Mutating a nanobody against a HicA family toxin

The target was a bacterial HicA family toxin from a type II toxin-antitoxin system: MGKKEKLLESAKNSAKNYKFNDLIKLAEYHGFVFKRQKGSHIMMNHPDKSIFMNFQERNGEAKPFQVKQLLDAIEEHNL

The starting binder was a nanobody (VHH): EVQLVESGGGLVQPGGSLTLSCAASGFTISDYDMAWYRQAPGKKRELVAGIIVGGGEVYADSVKGRFTISRDNAKNSVYLQMNSLRAEDTAVYYCAAYDTRSSSGRGLQYWGQGTLVTVSS

Backbone model:
Amino acid sequence: MGKKEKLLESAKNSAKNYKFNDLIKLAEYHGFVFKRQKGSHIMMNHPDKSIFMNFQERNGEAKPFQVKQLLDAIEEHNL
Amino acid sequence: EVQLVESGGGLVQPGGSLTLSCAASGFTISDYDMAWYRQAPGKKRELVAGIIVGGGEVYADSVKGRFTISRDNAKNSVYLQMNSLRAEDTAVYYCAAYDTRSSSGRGLQYWGQGTLVTVSS
Repeated sequence: MGKKEKLLESAKNSAKNYKFNDLIKLAEYHGFVFKRQKGSHIMMNHPDKSIFMNFQERNGEAKPFQVKQLLDAIEEHNL
Repeated sequence: EVQLVESGGGLVQPGGSLTLSCAASGFTISDYDMAWYRQAPGKKRELVAGIIVGGGEVYADSVKGRFTISRDNAKNSVYLQMNSLRAEDTAVYYCAAYDTRSSSGRGLQYWGQGTLVTVSS
């Protein structure tokens, strides 16, 4: 099982306490591209599917609903 | 019913200016990250500008310094001010809204019908 698959499985098993850097890596593995950072916000775009996402760090962790938001986008758009 | 309605498109000469508007109904834009995308004929749809809840903005490199995205929560509307227009800005421009508070897979993004901008001599 590769790094992409491990990050995806970890996010599916527990969005709680998911590390922010892992959320960003998971998004990048699924085609999201960094556009801008402003403070604790990282803004990303999926150029093929036109999906704009704003991820916010919280003490090194991702917000659980944003992990789920990314997982839902991956499933809905077959990313 | 959720709806986004773009307006303000039209024919404009190179170097000209145009303001696009996007009026939202059925939801409150203050809770949404908002974006403008555009699609030229035969090309992929591309991000033009985004504005997050709390006011951070992002722009495509091709429009930086020429376009400005803004939101007016009282009018439930988003705007794209386009200055110094070029032929390559010719496209259909779409407004999109992205729910920042929902973990549901349904209704995560909404799209308008688009407004055509033609930049030609």

The site covered target strands carrying K35, R36, K38, H41, M43, N45 and S50 to N54, a loop carrying D48, and a helical surface from F65 to E76. The nanobody met it with both CDR and framework residues. Numbering runs sequentially along each chain, with no antibody scheme. All structures and binding changes were computed, and none was confirmed by measurement. Each variant was made from and compared with the baseline, the best design up to that point.

In the D33->F/I52->V variant, predicted recognition of the target was far poorer than in the starting design. Binder D33, in CDR1, had rested against target F52, while binder I52, in CDR2, had nestled among target H41, M43, F52 and N54. No reliable binding mode emerged. A bulky ring may have crowded target F52, or the shorter valine may have left a gap.

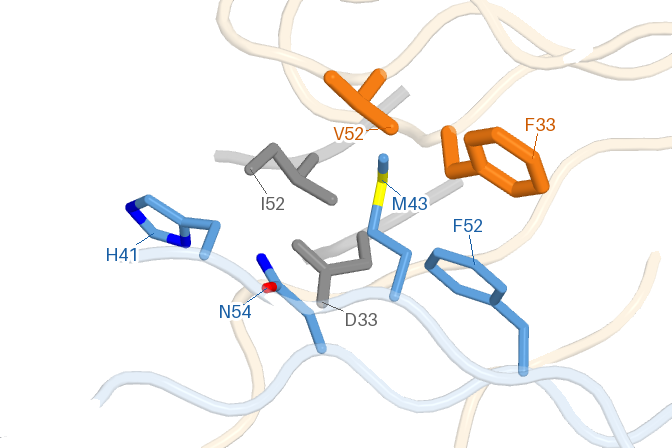
I52->V and D33->F with target H41, M43, F52 and N54, showing old side chains in gray, new ones in orange and target residues in blue. Throughout, dashed lines are the polar contacts of just the one model drawn; only those that persist from model to model count as bonds in the text.

The G55->S/S103->K variant's modelled grip was far looser than before. Binder G55 had only grazed target K38, and binder S103 target F65 and K68. The variant could not be placed with confidence, which such light contacts do not explain. Serine may have restricted CDR2, or the new lysine may have repelled target K68.

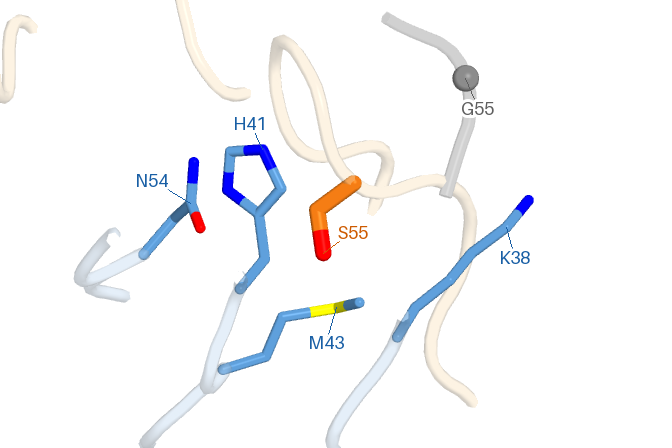
G55->S laid onto the baseline's pose, with target K38, H41, M43 and N54.

For G50->Y/Y98->R, the predicted outcome was a loss of affinity. Binder Y98 had hydrogen-bonded to the backbone of target S50 and lain against I51 and F52, whereas arginine only brushed target F52 and Q69. The new Y50 did pack against target F52. Elsewhere, binder E57 and D61 gained salt bridges to target R36 and K35, and the binder G55 backbone bonded to target K38. However, binder D33, Y37 and L47 lost their respective contacts with target F52, N45 and K35. The added charge pairs apparently could not make up for the disturbed packing and hydrogen bonds.

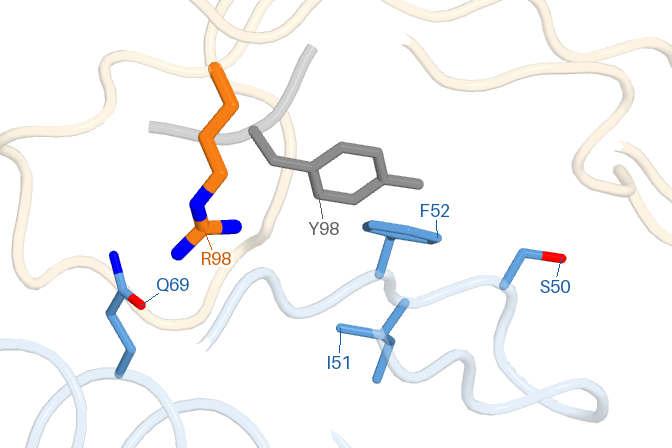
Y98->R with target S50, I51, F52 and Q69.

With V58->P/Y98->S, the complex was expected to form far less readily. Binder V58 had fitted against target K35, R36, M43 and F52, and binder Y98 against target I51 and F52. No dependable complex was obtained. Proline constrains the backbone and serine offers little of tyrosine's surface, so either could have undone the packing around target F52.

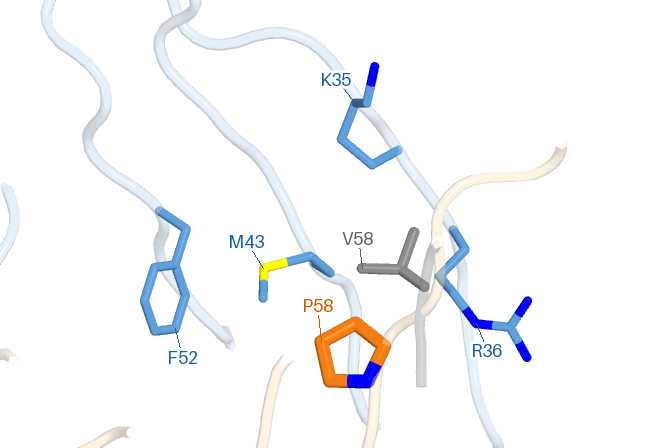
V58->P with target K35, R36, M43 and F52.

In the I52->Y/V58->A variant, computed recognition was far poorer than in the baseline. Both original side chains had covered target M43 and F52, a nonpolar patch suited to branched hydrocarbons. Enlarging one while trimming the other left the binder without a convincing position, perhaps because its shape no longer matched the patch.

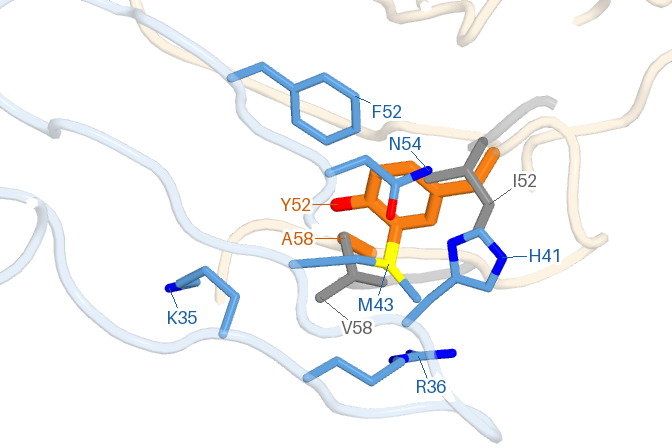
I52->Y and V58->A with target K35, R36, H41, M43, F52 and N54.

The G56->I/R101->G variant's predicted grip was much looser. Binder G56 had just reached target K38, and binder R101 had made no lasting contact. The bound arrangement became uncertain, and the contacts gave no reason why. One possibility was that glycine at 101 made CDR3 too flexible.

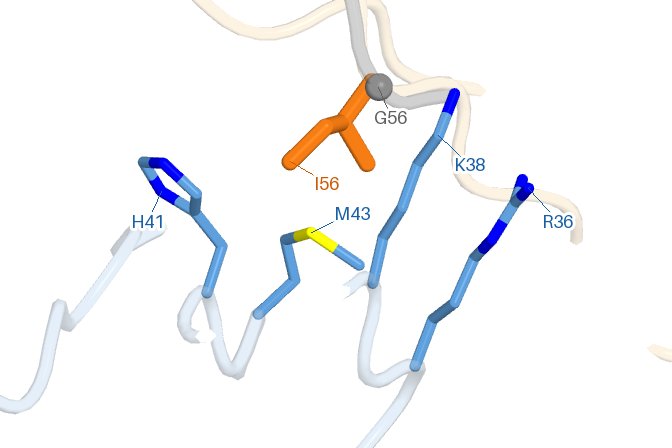
G56->I with target R36, K38, H41 and M43.

For G107->V, the prediction was a gain of affinity. Neither glycine nor valine at this CDR3 position held a steady contact with the target, but binder framework residue R45 gained a hydrogen bond to target S50. The benefit was probably indirect, since valine permits fewer backbone shapes and may have steadied the loop. This variant became the baseline.

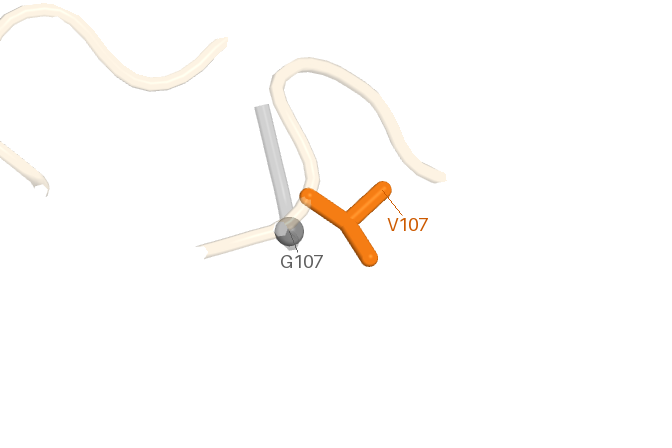
G107->V, with no target residue close enough to draw.

After I52->L/E57->R, the complex was predicted to form far less readily. Binder I52 had sat among target H41, M43, F52 and N54, and the binder E57 backbone had hydrogen-bonded to target R36. No trustworthy placement remained. Leucine branches differently from isoleucine and may have fitted badly, while arginine would have brought a like charge near target R36.

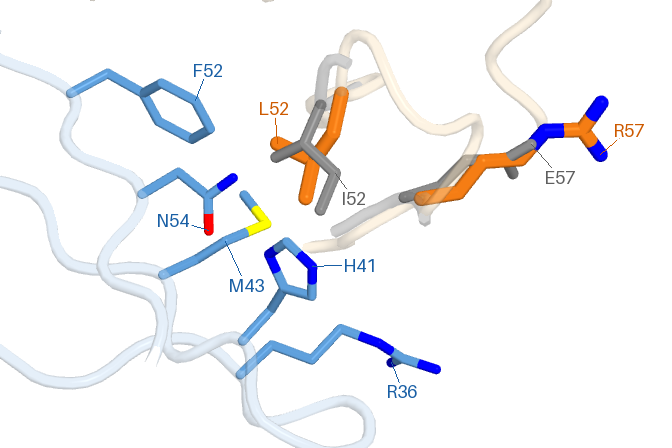
I52->L and E57->R with target R36, H41, M43, F52 and N54.

In the E57->P variant, modelled recognition was far poorer than in the baseline. This mutation alone left no well-defined complex. Binder E57 had held target R36 through its main chain, and proline, which lacks an amide hydrogen and restricts backbone angles, probably disrupted that bond or the CDR2 shape supporting it.

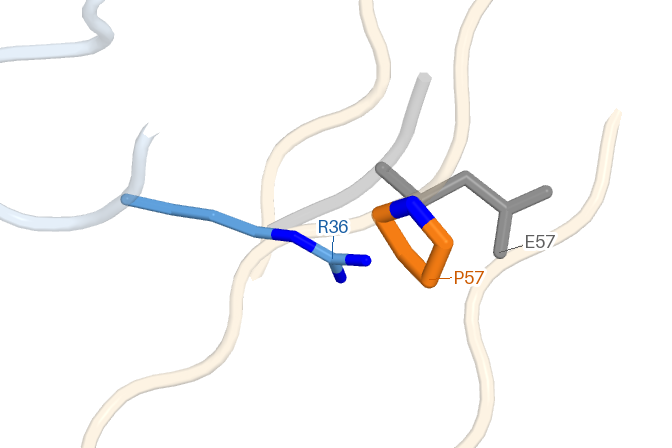
E57->P with target R36.

The D99->Q variant's computed grip was about as tight as before. The backbone hydrogen bond from binder D99 to target Q69 gave way to a faint contact. Neither that bond nor the negative charge therefore seemed essential at this CDR3 position. The mutation was not carried forward.

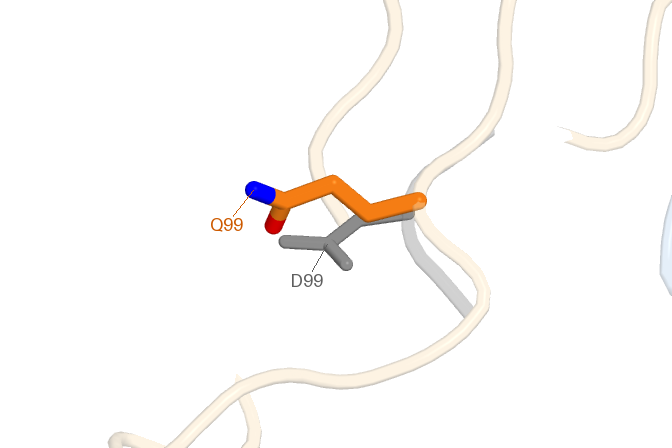
D99->Q, with no target residue near enough to show.

For I52->Y/Q109->K, the predicted outcome was a large loss of affinity. Binder I52 had been closely packed against the target strands, whereas binder Q109 had only skimmed target K49, S50, I51 and H77. As with the earlier variant containing Y52, no reliable binding mode was found. This suggested that the ring was too large, although the new lysine near target K49 could also have contributed.

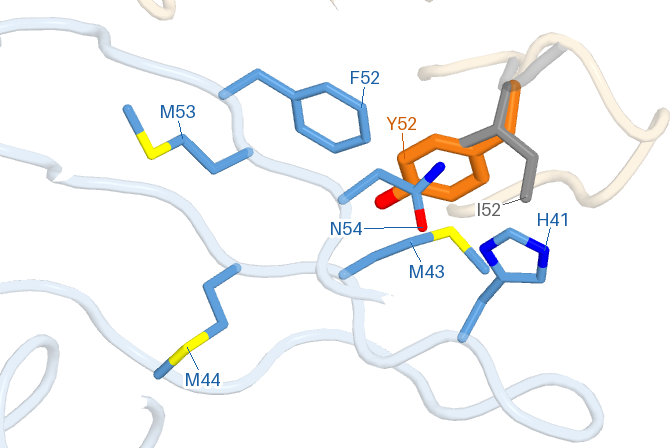
I52->Y laid onto the baseline's pose, with target H41, M43, M44, F52, M53 and N54.

With M34->L/T100->S, the complex was expected to form more readily. Binder M34 had made no steady contact, while leucine lightly touched target F52, and the neighbouring binder A35 began to pack against that ring. Serine at 100 grazed target F65 and Q69 just as threonine had. A small adjustment of CDR1 around target F52 was a plausible cause, though neither mutation was tested alone. Both joined G107->V in the baseline.

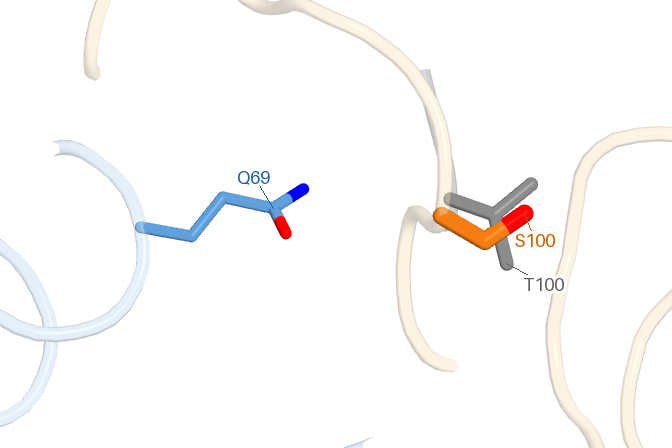
T100->S with target Q69.

In the G56->Y/D99->W variant, predicted recognition was far poorer than in the new baseline. Binder G56 had lain at the edge of target K38 and M43, and the binder D99 backbone had bonded to target Q69. The variant's position on the target was unresolved. Either large aromatic side chain may have been hard to accommodate.

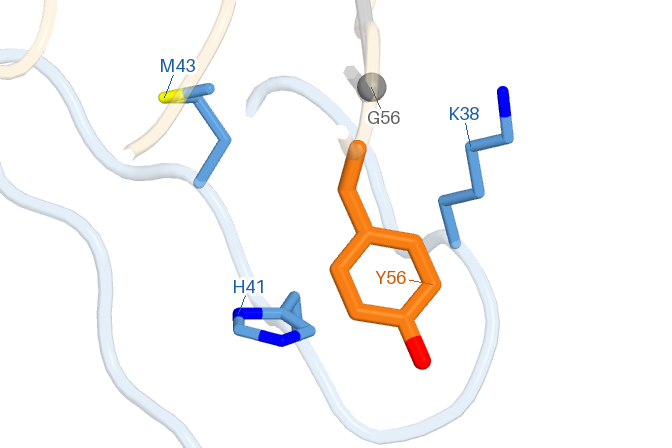
G56->Y with target K38, H41 and M43.

The D99->H/S104->W variant's modelled grip was looser than before. Histidine kept only a marginal contact with target Q69 in place of the backbone bond, and tryptophan lost serine's light touch on target K68. Because D99->Q had shed the same bond at little cost, the histidine ring or a bulky tryptophan without a partner seemed a likelier cause.

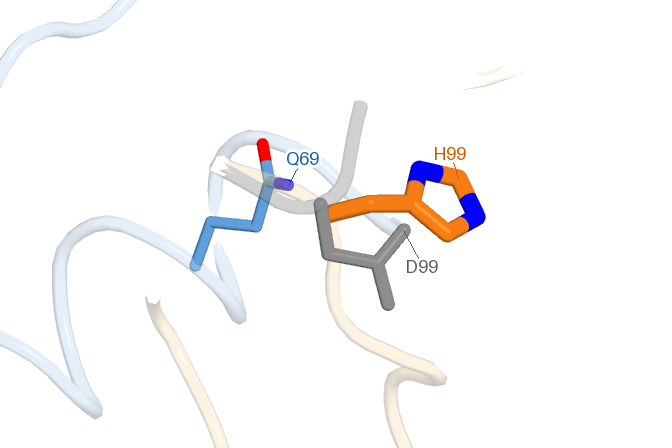
D99->H with target Q69.

For V58->W/D99->Y, the prediction was a large loss of affinity. Binder V58 had occupied a space bordered by target K35, R36, M43 and F52, and binder D99 had bonded to target Q69. No credible complex resulted. Tryptophan may have overfilled the valine's space, but its effect could not be separated from that of the tyrosine.

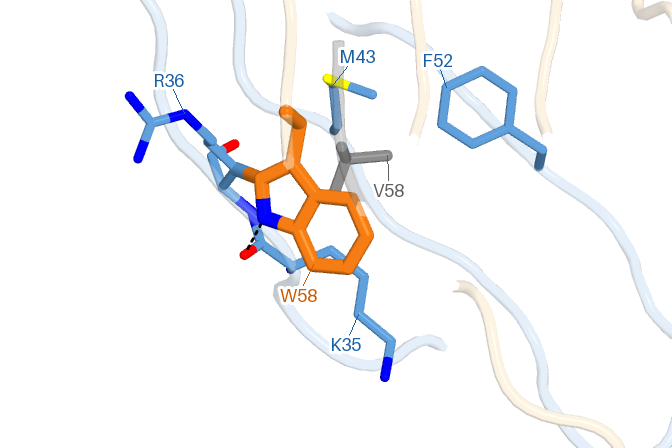
V58->W with target K35, R36, M43 and F52.

After D99->E/L108->I, the complex was predicted to form less readily. Glutamate preserved the charge but lost the backbone bond to target Q69. Binder L108 had also leaned against Q69, whereas isoleucine made no persistent contact. Given the neutral result of D99->Q, the lost leucine packing was the more plausible explanation.

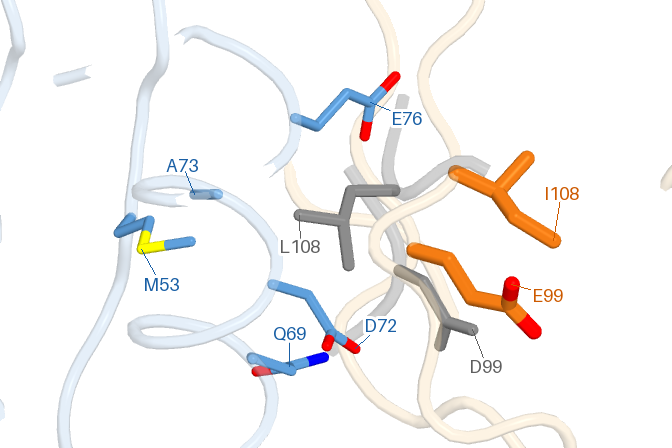
L108->I and D99->E with target M53, Q69, D72, A73 and E76.

In the G56->E/G105->L variant, computed recognition was far poorer than in the baseline. Binder G56 had brushed target K38 and M43, and binder G105 target K68 and D72. The variant could not be positioned reliably. Glutamate may have been unsuitable beside target M43 despite the nearby lysine, or leucine may have crowded the target helix.

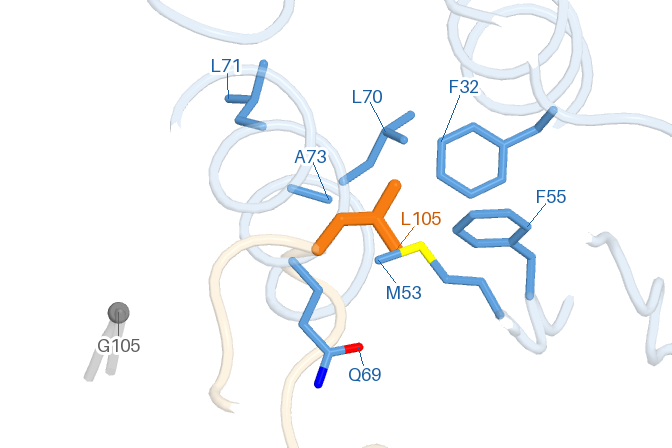
G105->L laid onto the baseline's pose, with target F32, M53, F55, Q69, L70, L71 and A73.

The G56->I/D99->P variant's predicted grip was tighter than before. Where glycine had made only glancing contact, isoleucine packed against target R36, K38, H41 and M43, probably using the methionine and the hydrocarbon stems of the basic side chains. Proline kept the backbone bond to target Q69, as its carbonyl can still accept one, and may have stiffened CDR3. Binder Y37 gained a hydrogen bond to the target I51 backbone, binder Y98 settled against target Q69, and the binder G105 backbone bonded to target K68, while binder V58 lost contact with target M43.

Both mutations entered the baseline. G56->I had fared badly alongside R101->G, so its value apparently depended on its partner mutation or on the intervening changes.

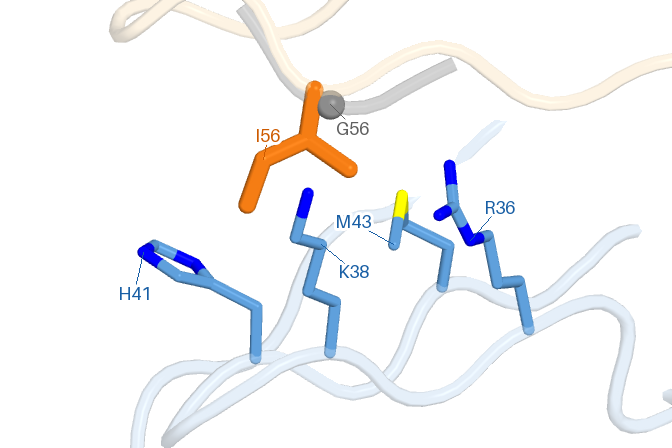
G56->I with target R36, K38, H41 and M43.

For G50->A/G105->E, the predicted outcome was a large loss of affinity. Binder G50 had lightly touched target F52, and the binder G105 backbone had bonded to target K68. No dependable binding mode remained. Since an earlier complex had accommodated the much larger tyrosine at 50, suspicion fell more on position 105, where glutamate may have distorted the loop or repelled target D72.

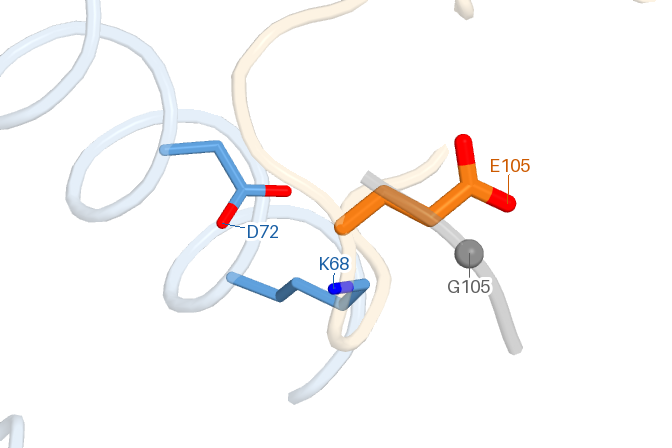
G105->E laid onto the baseline's pose, with target K68 and D72.

The best design carried M34->L/G56->I/D99->P/T100->S/G107->V, had a confidently modelled interface, and was predicted to bind far better than the start: EVQLVESGGGLVQPGGSLTLSCAASGFTISDYDLAWYRQAPGKKRELVAGIIVGGIEVYADSVKGRFTISRDNAKNSVYLQMNSLRAEDTAVYYCAAYPSRSSSGRVLQYWGQGTLVTVSS

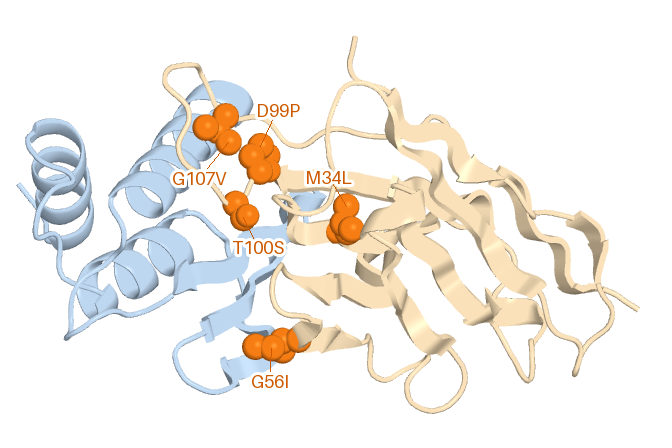
The whole final complex, with the target in pale blue, the binder in pale orange and side chains differing from the start as orange spheres.

Overall, the predictions favored close packing around target F52 and M43. In the final model, binder D33, A35, Y37, L47, I52 and V58 surrounded F52, while binder I52 and I56 covered M43 and H41. Branched nonpolar side chains were preferred at binder positions 52, 56 and 58, with a backbone at 57 able to bond to target R36. The framework supplied polar anchors, pairing binder Y37, K44 and R45 with target N45, D48 and S50.

In CDR3, the predictions favored tyrosine at 98 against target I51, M53 and Q69, proline at 99, glycine at 105, valine at 107 and leucine at 108. By the final design, binder V107 lay against target F65, K68 and Q69, binder L108 met target E76, and binder R106 formed a salt bridge with target E75.

The clearest thing to avoid was proline at binder position 57. The predictions also disfavored variants that replaced binder G50, I52, V58, Y98 or G105, or put tyrosine or glutamate at 56, although those cautions all came from paired mutations.